# An antibody Fv against a halobacterial DUF6908 domain

The binder covers a sheet of strands and adjoining loop residues on a DUF6908 domain-containing protein from Halobacteria. This surface mixes acidic side chains with small hydrophobic patches and an occasional arginine. All structures and outcomes here are model predictions, and experiments could show otherwise.

Target sequence: MKVVQEILAQFGIHSIEQMDVNESYTVEVPGYNDLTIEKVGQQQISVAHHYVQRCDLMCDPEIVFRVENGEWVPIEYTQHPRVYQRDEDGLQLNGFIERWDRNLRQQGFVEAAEK

Starting design: VH: QVQLQQSDAELVKPGASVKISCKASGYKVDHSLMHWVKQKPEQGLEWIGYIQIYKGETKYNEKFKGKATLTADKSSSTAYMQLNSLTSEDSAVYFCKMRTPGYWGQGTTLTVSS VL: DIVMTQSQKFMSTSLGNRVSVTCKASQNIDSSVAWFQQKPGQSPKTLIYSASKRNSGVPDRFTGSGSGTDFTLTINNVQSEDLAEYFCQQNYDGQYTFGGGTKLEIK

A model of the two together, with the target as the first chain:
């Protein structure tokens, strides 16, 4: 979560209102699946690792966050092919998000986003 | 809910080039591959290739390498297919298609006439 | 390349009947098959994906079956609106290959 906000800031994005729906940013780090950050609704941002399998673009994982007043609430989780969860009131993913955030930093995604 | 809107029908002469567009709109449109498919009258469907809109990476059916060039404009979520050195064999309806189980564009009819 | 063969180009039936459209792959493709319906002058519509899973909004009377090399689309209780051409498609090897199509006529 913090790494994603740092990446968006490097693209000049400091709040979700600065993005149009479907506006997206992709960060590539050799050896890891691409990270894509997309506005998918008026208050929703998707954060996903993508890979191509057969004729389809897969995610492992994707989290959709509802973003209100700077608070990022995970409401949807997808990990192809078998995992899908949704809860409009918020998923309990804090431990995972903290680990993912730490991993993204260690893997060099912040540095790769610095043009 | 995804919608794919293709450009209008084209009537062109042999030897020319044409560029067909496919604009995607809806939920998570950049999270899919955009495929292109050819359909000749009274014949089946042929896959041309795909493009990842967000990074521009492509894969082509070997048969269409040199004939088709796939590009995209990420800012408008629009994919393009350019067809070069047109002959009557290129006269067909061309579809864009996204996601499996897939959304289909309405088709763009290309007529190559001498 | 993986070849998808639909051996019957035309089929004819009556309202309320059951029909089966077959498709054979040139190699094992697990369940990596989709089925499409195309009515005259229209875009294809996805009916079945992953050999047997119905796409959203597709009536129960359409069912897909098979795995490996032999696949079947079954239409139960055929309706007048089922007048269309039906195609199978593989997506096993990172490309699409389509069957030649089967035109369904309703007497």
């Amino acid at each position: 979560m913090k790494v994603v906000q740092e990446i968006l800031a490097q693209f000049g994005i400091h709040s979700i209102e600065q993005m149009d729906v479907n506006e997206s940013y992709t960060v590539e780090v050799p050896g890891y699946n691409d990270l894509t950050i997309e506005k998918v609704g008026q208050q929703q941002i998707s954060v996903a690792h993508h890979y191509v399998q057969r004729c389809d673009l897969m995610c492992d994982p994707e989290i959709v966050f509802r973003v209100e007043n700077g608070e990022w609430v995970p409401i949807e989780y997808t990990q192809h092919p078998r995992v899908y969860q949704r809860d409009e009131d918020g998923l309990q993913l804090n431990g995972f998000i903290e680990r993912w955030d730490r991993n993204l930093r260690q893997q060099g995604f912040v540095e790769a986003a610095e043009k | 809910q995804v919608q794919l809107q293709q450009s209008d029908a084209e009537l062109v002469k042999p030897g020319a080039s044409v560029k067909i567009s496919c604009k995607a709109s809806g939920y998570k449109v950049d999270h899919s591959l955009m495929h292109w498919v050819k359909q000749k009258p009274e014949q089946g469907l042929e896959w041309i290739g795909y493009i990842q809109i967000y990074k521009g990476e492509t894969k082509y059916n070997e048969k269409f390498k040199g004939k088709a060039t796939l590009t995209a404009d990420k800012s408008s979520s629009t994919a393009y297919m350019q067809l070069n050195s047109l002959t009557s064999e290129d006269s067909a309806v061309y579809f864009c298609k996204m996601r499996t189980p897939g959304y289909w564009g309405q088709g763009t009819t290309l007529t190559v006439s001498s | 390349d993986i070849v998808m063969t639909q051996s019957q180009k035309f089929m004819s039936t009556s309202l309320g009947n059951r029909v089966s459209v077959t498709c054979k792959a040139s190699q094992n493709i697990d369940s990596s098959v989709a089925w499409f319906q195309q009515k005259p002058g229209q875009s294809p519509k996805t009916l079945i994906y992953s050999a047997s899973k119905r796409n959203s909004g597709v009536p129960d009377r359409f069912t897909g079956s098979g795995s490996g090399t032999d696949f079947t689309l079954t239409i139960n209780n055929v309706q007048s609106e089922d007048l269309a051409e039906y195609f199978c498609q593989q997506n096993y090897d990172g490309q699409y290959t389509f069957g030649g199509g089967t035109k369904l006529e309703i007497k």

Numbering is sequential along each chain. Binder residues are marked VH or VL, and unmarked residues are the target's.

## 1. VH D30P and VH K55R

VH D30, in CDR-H1, lies near the like-charged E38, while VH K55, in CDR-H2, forms a salt bridge with D34. Predicted binding is weaker for this mutant, so the starting design remains the working design.

No reliable pose emerges. Proline may strain the loop, or arginine may fit poorly beside D34, but the effects cannot be separated.

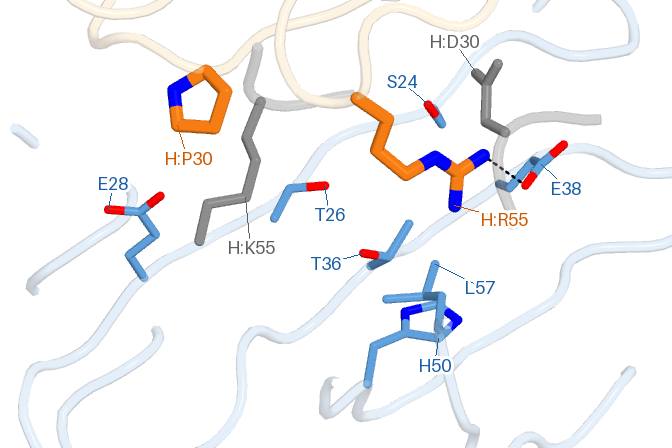
VH D30P and VH K55R near T26, E38 and H50, with old side chains gray, new ones orange and target residues blue. Each close-up shows one of several predicted models, with close polar atoms joined by dashes; the text counts only contacts that most of the models share.

## 2. VH K28L

VH K28, in CDR-H1, rests against V40 and E62 and forms salt bridges with E62 and E76. With leucine there, computed binding goes down sharply, and the edit is dropped.

The model cannot place the mutant with confidence. Leucine offers hydrophobic contact but no charge, so losing the salt bridges is the likely cost.

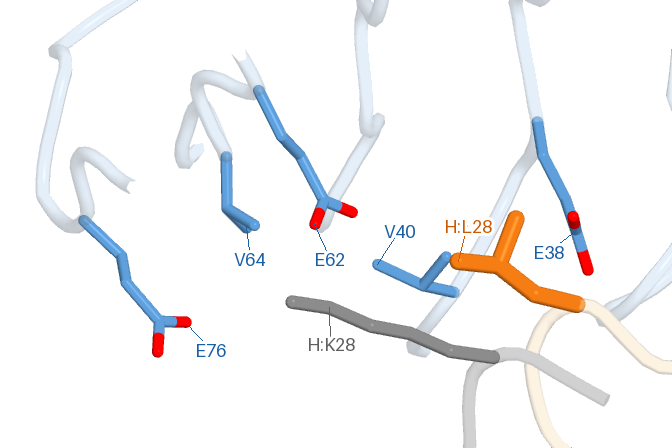
VH K28L beside V40, E62 and E76.

## 3. VH S32G and VH L33I

In CDR-H1, VH S32 grazes L57, and VH L33 nestles against V52, C55, D56 and L57. Predicted binding is greatly reduced, and neither edit is kept.

The pose is uncertain. Isoleucine branches closer to the backbone and may fit this patch badly, or glycine may loosen the loop.

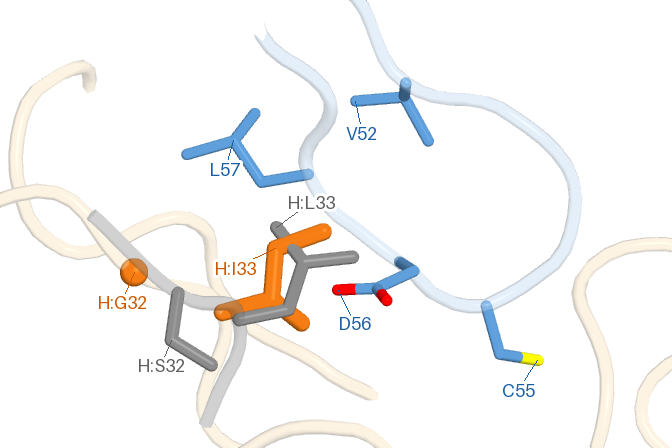
VH S32G and VH L33I near V52, C55, D56 and L57, overlaid on the earlier pose.

## 4. VL Y92M

VL Y92, in CDR-L3, lies against R54 and hydrogen-bonds to it through the backbone. Methionine makes predicted binding much weaker and is discarded.

No dependable pose results. Methionine could still make the backbone bond, which suggests that the flat ring matters, as aromatic rings pair well with arginine.

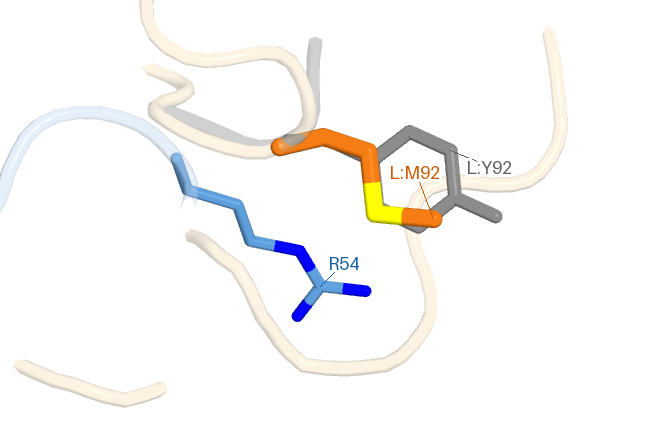
VL Y92M beside R54, overlaid on the earlier pose.

## 5. VH R99G and VH T100P

In CDR-H3, VH R99 has no lasting target contact, and VH T100 only brushes D56. Predicted binding is improved, and this mutant becomes the working design.

VH P100 now presses against D56, which VH G99 grazes. The backbones of VH V29 and VH D30 gain hydrogen bonds to E38, while VH H31 loses its bond there and VH Y54 leaves L57. A reshaped CDR-H3 may seat the binder better, though neither edit can be credited alone.

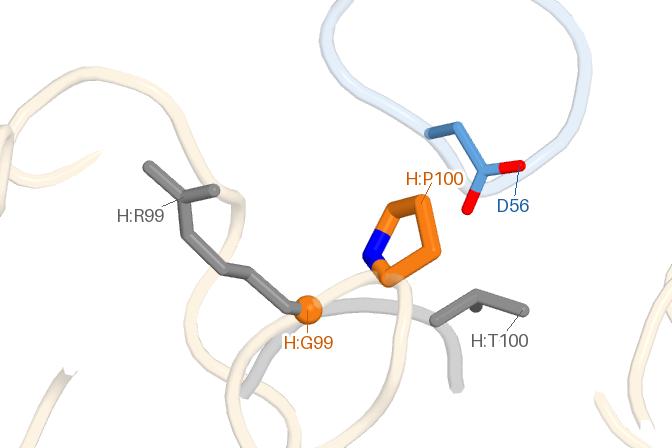
VH R99G and VH T100P beside D56.

## 6. VH G26E and VL S32Y

VH G26, in CDR-H1, makes a backbone hydrogen bond to N22, and VL S32, in CDR-L1, hydrogen-bonds to R54. Computed binding goes down steeply, so both residues stay.

The mutant has no convincing pose. Tyrosine may crowd R54, or glutamate may disfavor a backbone shape that glycine allows.

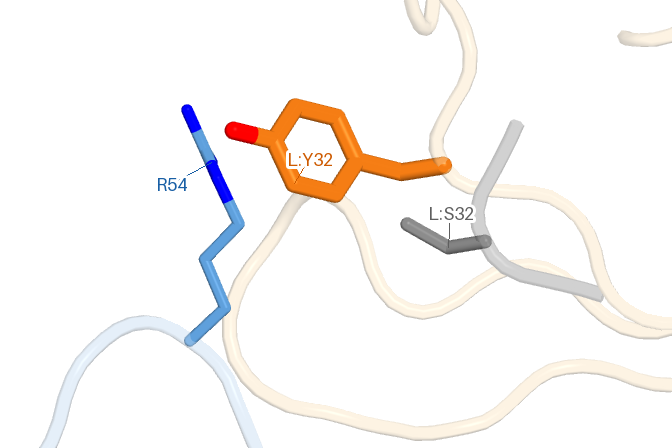
VL S32Y beside R54.

## 7. VH K28R and VH V29L

VH K28 touches V40 and bridges E62 and E76, while VH V29 contacts N22 and bonds to E38 through its backbone. This pair leaves predicted binding reduced and is set aside.

VH R28 keeps the V40 contact and the E62 bridge and bonds to S46, but misses E76. VH L29 only skims E38. VH D30 gains contact with H50, while VH G26 lets go of N22, and VH Y27 of V40 and E76. The larger side chains probably displace CDR-H1.

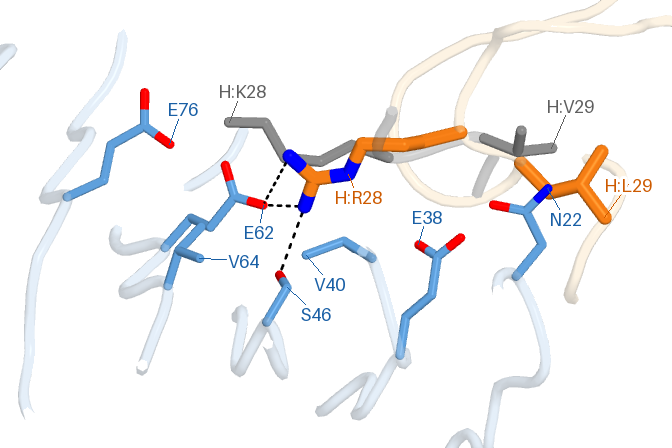
VH K28R and VH V29L among N22, E38, V40, S46, E62 and E76.

## 8. VH Y50D

VH Y50, in CDR-H2, makes only glancing contact with V52 and R54. Predicted binding is far weaker with aspartate, so tyrosine stays.

No trustworthy pose is found, and such light contacts do not explain the loss. The ring may support neighboring binding loops.

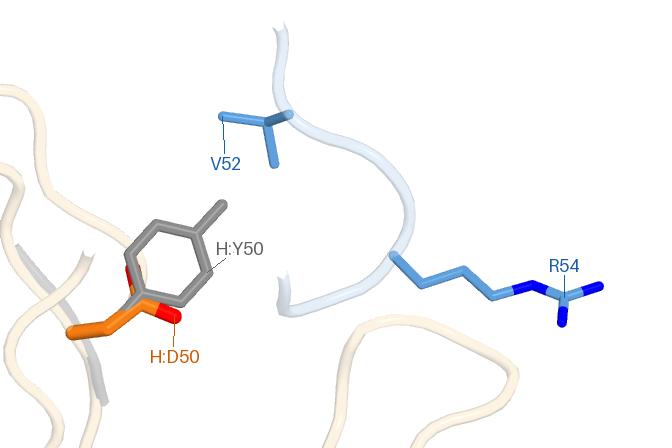
VH Y50D near V52 and R54, overlaid on the earlier pose.

## 9. VH L33M and VH Y50W

VH L33 sits against V52, C55, D56 and L57, and VH Y50 brushes V52 and R54. Computed binding goes down a long way, and the working design stands.

The mutant cannot be positioned reliably. Both replacements preserve the general chemistry, so a shape mismatch at either site is plausible.

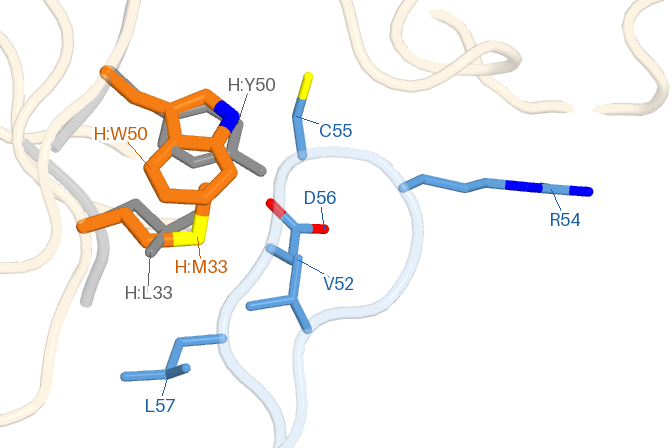
VH L33M and VH Y50W near V52, R54 and L57, overlaid on the earlier pose.

## 10. VH Y27I

VH Y27, in CDR-H1, leans on V40 and hydrogen-bonds to E76 and R86. Isoleucine leaves predicted binding greatly reduced and is rejected.

The model settles on no clear pose. Isoleucine lacks the ring's reach and its hydroxyl, both probably useful where hydrophobic and charged residues meet.

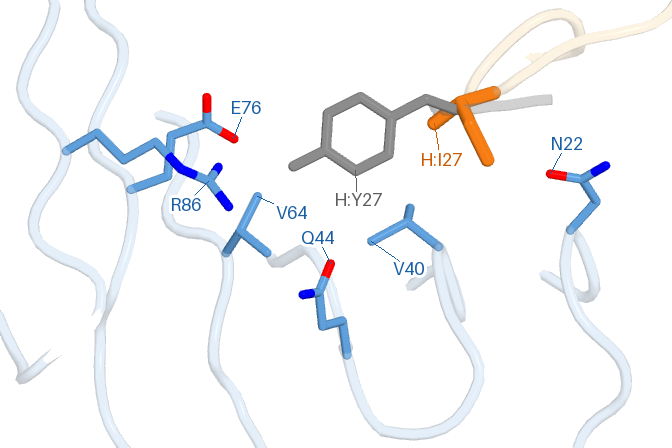
VH Y27I near V40, E76 and R86.

## 11. VH K28S and VL G94V

VH K28 contacts V40 and pairs with E62 and E76, while VL G94, in CDR-L3, grazes R54 and C55. Predicted binding is weaker, and neither edit carries forward.

The binder adopts a different pose, with VH S28 touching F11 and bonding to its backbone, and VL V94 brushing V21 and N22. Lost salt bridges or added bulk in CDR-L3 could each unsettle the original placement.

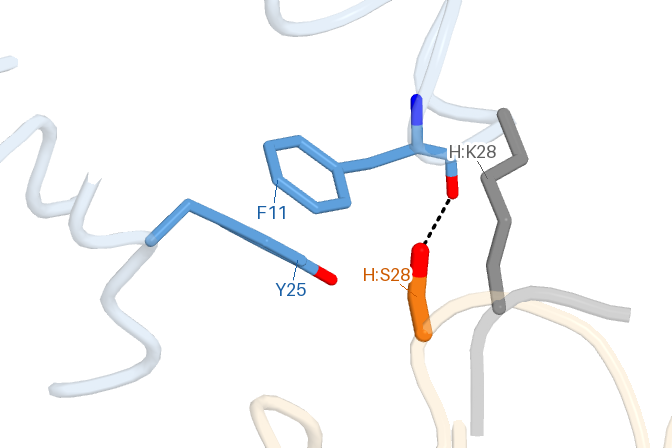
VH K28S near F11 and Y25, with the old binder overlaid on the new pose.

## 12. VL N91D

VL N91, in CDR-L3, lightly touches R54, C55 and D56. Computed binding goes up, and aspartate joins the working design.

VL D91 sits more firmly against C55 but brings a like charge near D56. The closer fit may outweigh the repulsion, though the contacts explain the gain only partly.

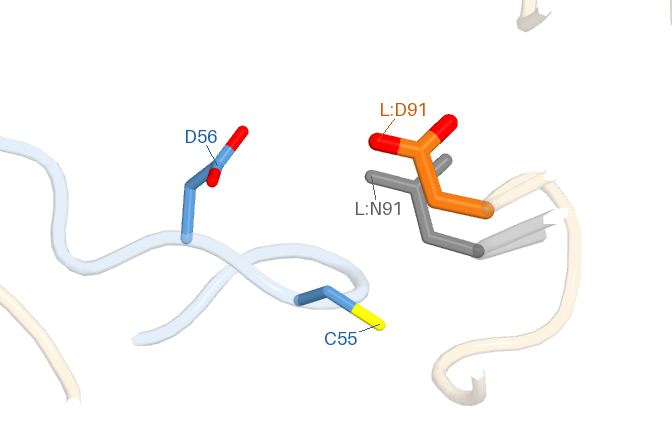
VL N91D beside C55 and D56.

## 13. VH G26S and VH H31D

VH G26 bonds to N22 through its backbone. VH H31, also in CDR-H1, hydrogen-bonds to E38, S46, H50 and E62 and rests against the last two. Predicted binding is much weaker, and the mutant is abandoned.

VH S26 makes no stable contact, and VH D31 faces the like charges of E38 and E62. VH Y27 loses its E76 bond, and VH K28 its packing against V40 and E62. Repulsion is a likely cause, although the serine may contribute.

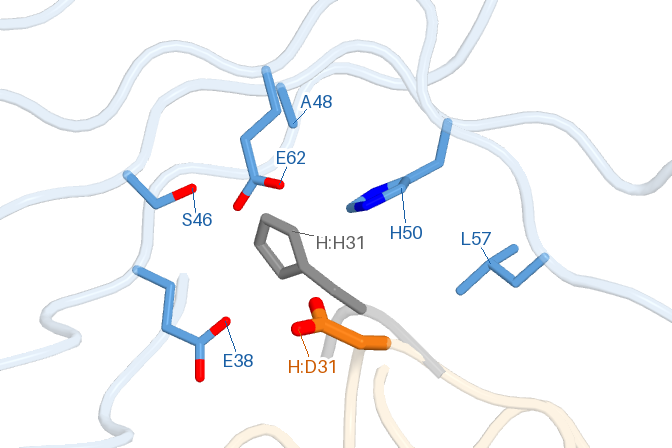
VH H31D among E38, S46, H50 and E62.

## 14. VH S32L and VL D30E

VH S32 skims L57, and VL D30, in CDR-L1, only just reaches R54. Predicted binding is improved, and both edits enter the working design.

VL E30 forms a salt bridge with R54, while VH L32 still only grazes L57. VH G26 and VH V29 lose their N22 contacts, and VH V29 its E38 bond. Glutamate's extra reach plausibly drives the gain, but it is not tested alone.

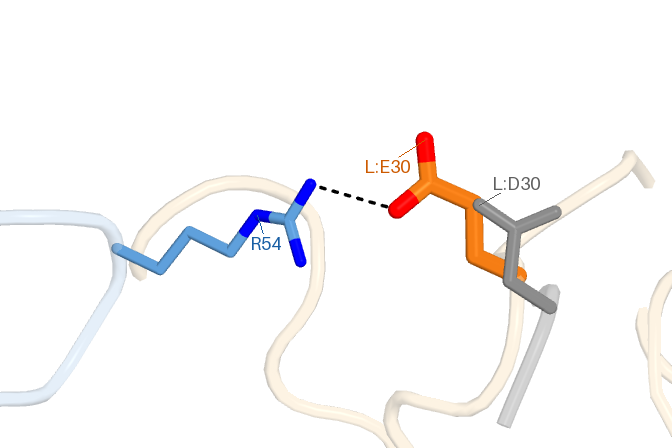
VL D30E beside R54.

## 15. VH L32A and VH Q52N

VH L32 brushes L57, as does VH Q52 in CDR-H2, which also grazes V52. With these shorter side chains, computed binding goes down, so the working design is retained.

Both still skim L57, but VH N52 no longer reaches V52. VH G26 and VH V29 regain N22, and VH Y27 bonds to R86, so the contacts do not readily explain the decline.

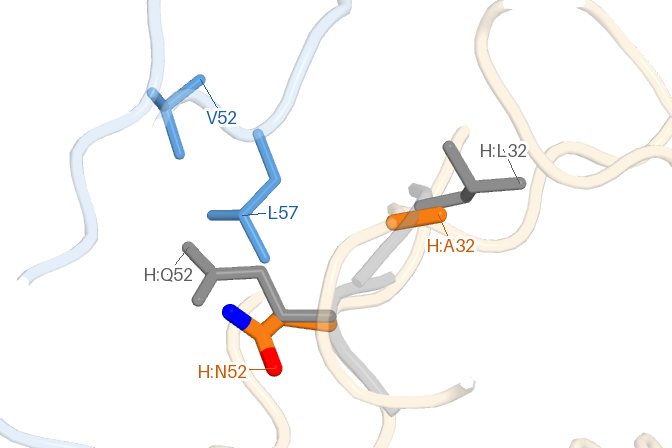
VH L32A and VH Q52N near V52 and L57.

## The final design and what the target favors

Mutant 14 is the best overall, carrying VH S32L, VH R99G, VH T100P, VL D30E and VL N91D. Its predicted binding is far stronger than the starting design's, with moderate confidence in the interface.

Final design: VH: QVQLQQSDAELVKPGASVKISCKASGYKVDHLLMHWVKQKPEQGLEWIGYIQIYKGETKYNEKFKGKATLTADKSSSTAYMQLNSLTSEDSAVYFCKMGPPGYWGQGTTLTVSS VL: DIVMTQSQKFMSTSLGNRVSVTCKASQNIESSVAWFQQKPGQSPKTLIYSASKRNSGVPDRFTGSGSGTDFTLTINNVQSEDLAEYFCQQDYDGQYTFGGGTKLEIK

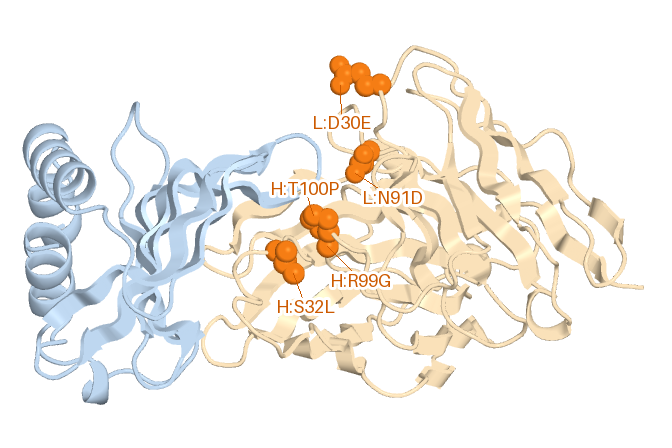
The final complex, with the target pale blue, the binder pale orange and side chains that differ from the start as orange spheres.

Around V40, E38, E62 and E76, the predictions favor tyrosine at VH 27, lysine at VH 28 and a hydrogen-bonding histidine at VH 31. At R54 they favor an aromatic ring at VL 92, apparently supported by a small polar VL S32 and the long acidic VL E30.

Between these regions, the stretch from V52 to L57 appears to need a close fit from VH L33, VH P100 and VL D91, with VH Y50 retained nearby. The predictions argue against removing the charge at VH 28, placing an acid beside E38 and E62 at VH 31, or replacing the tyrosines at VH 27, VH 50 and VL 92. Substitutions that look conservative also deserve caution, particularly at VH 33.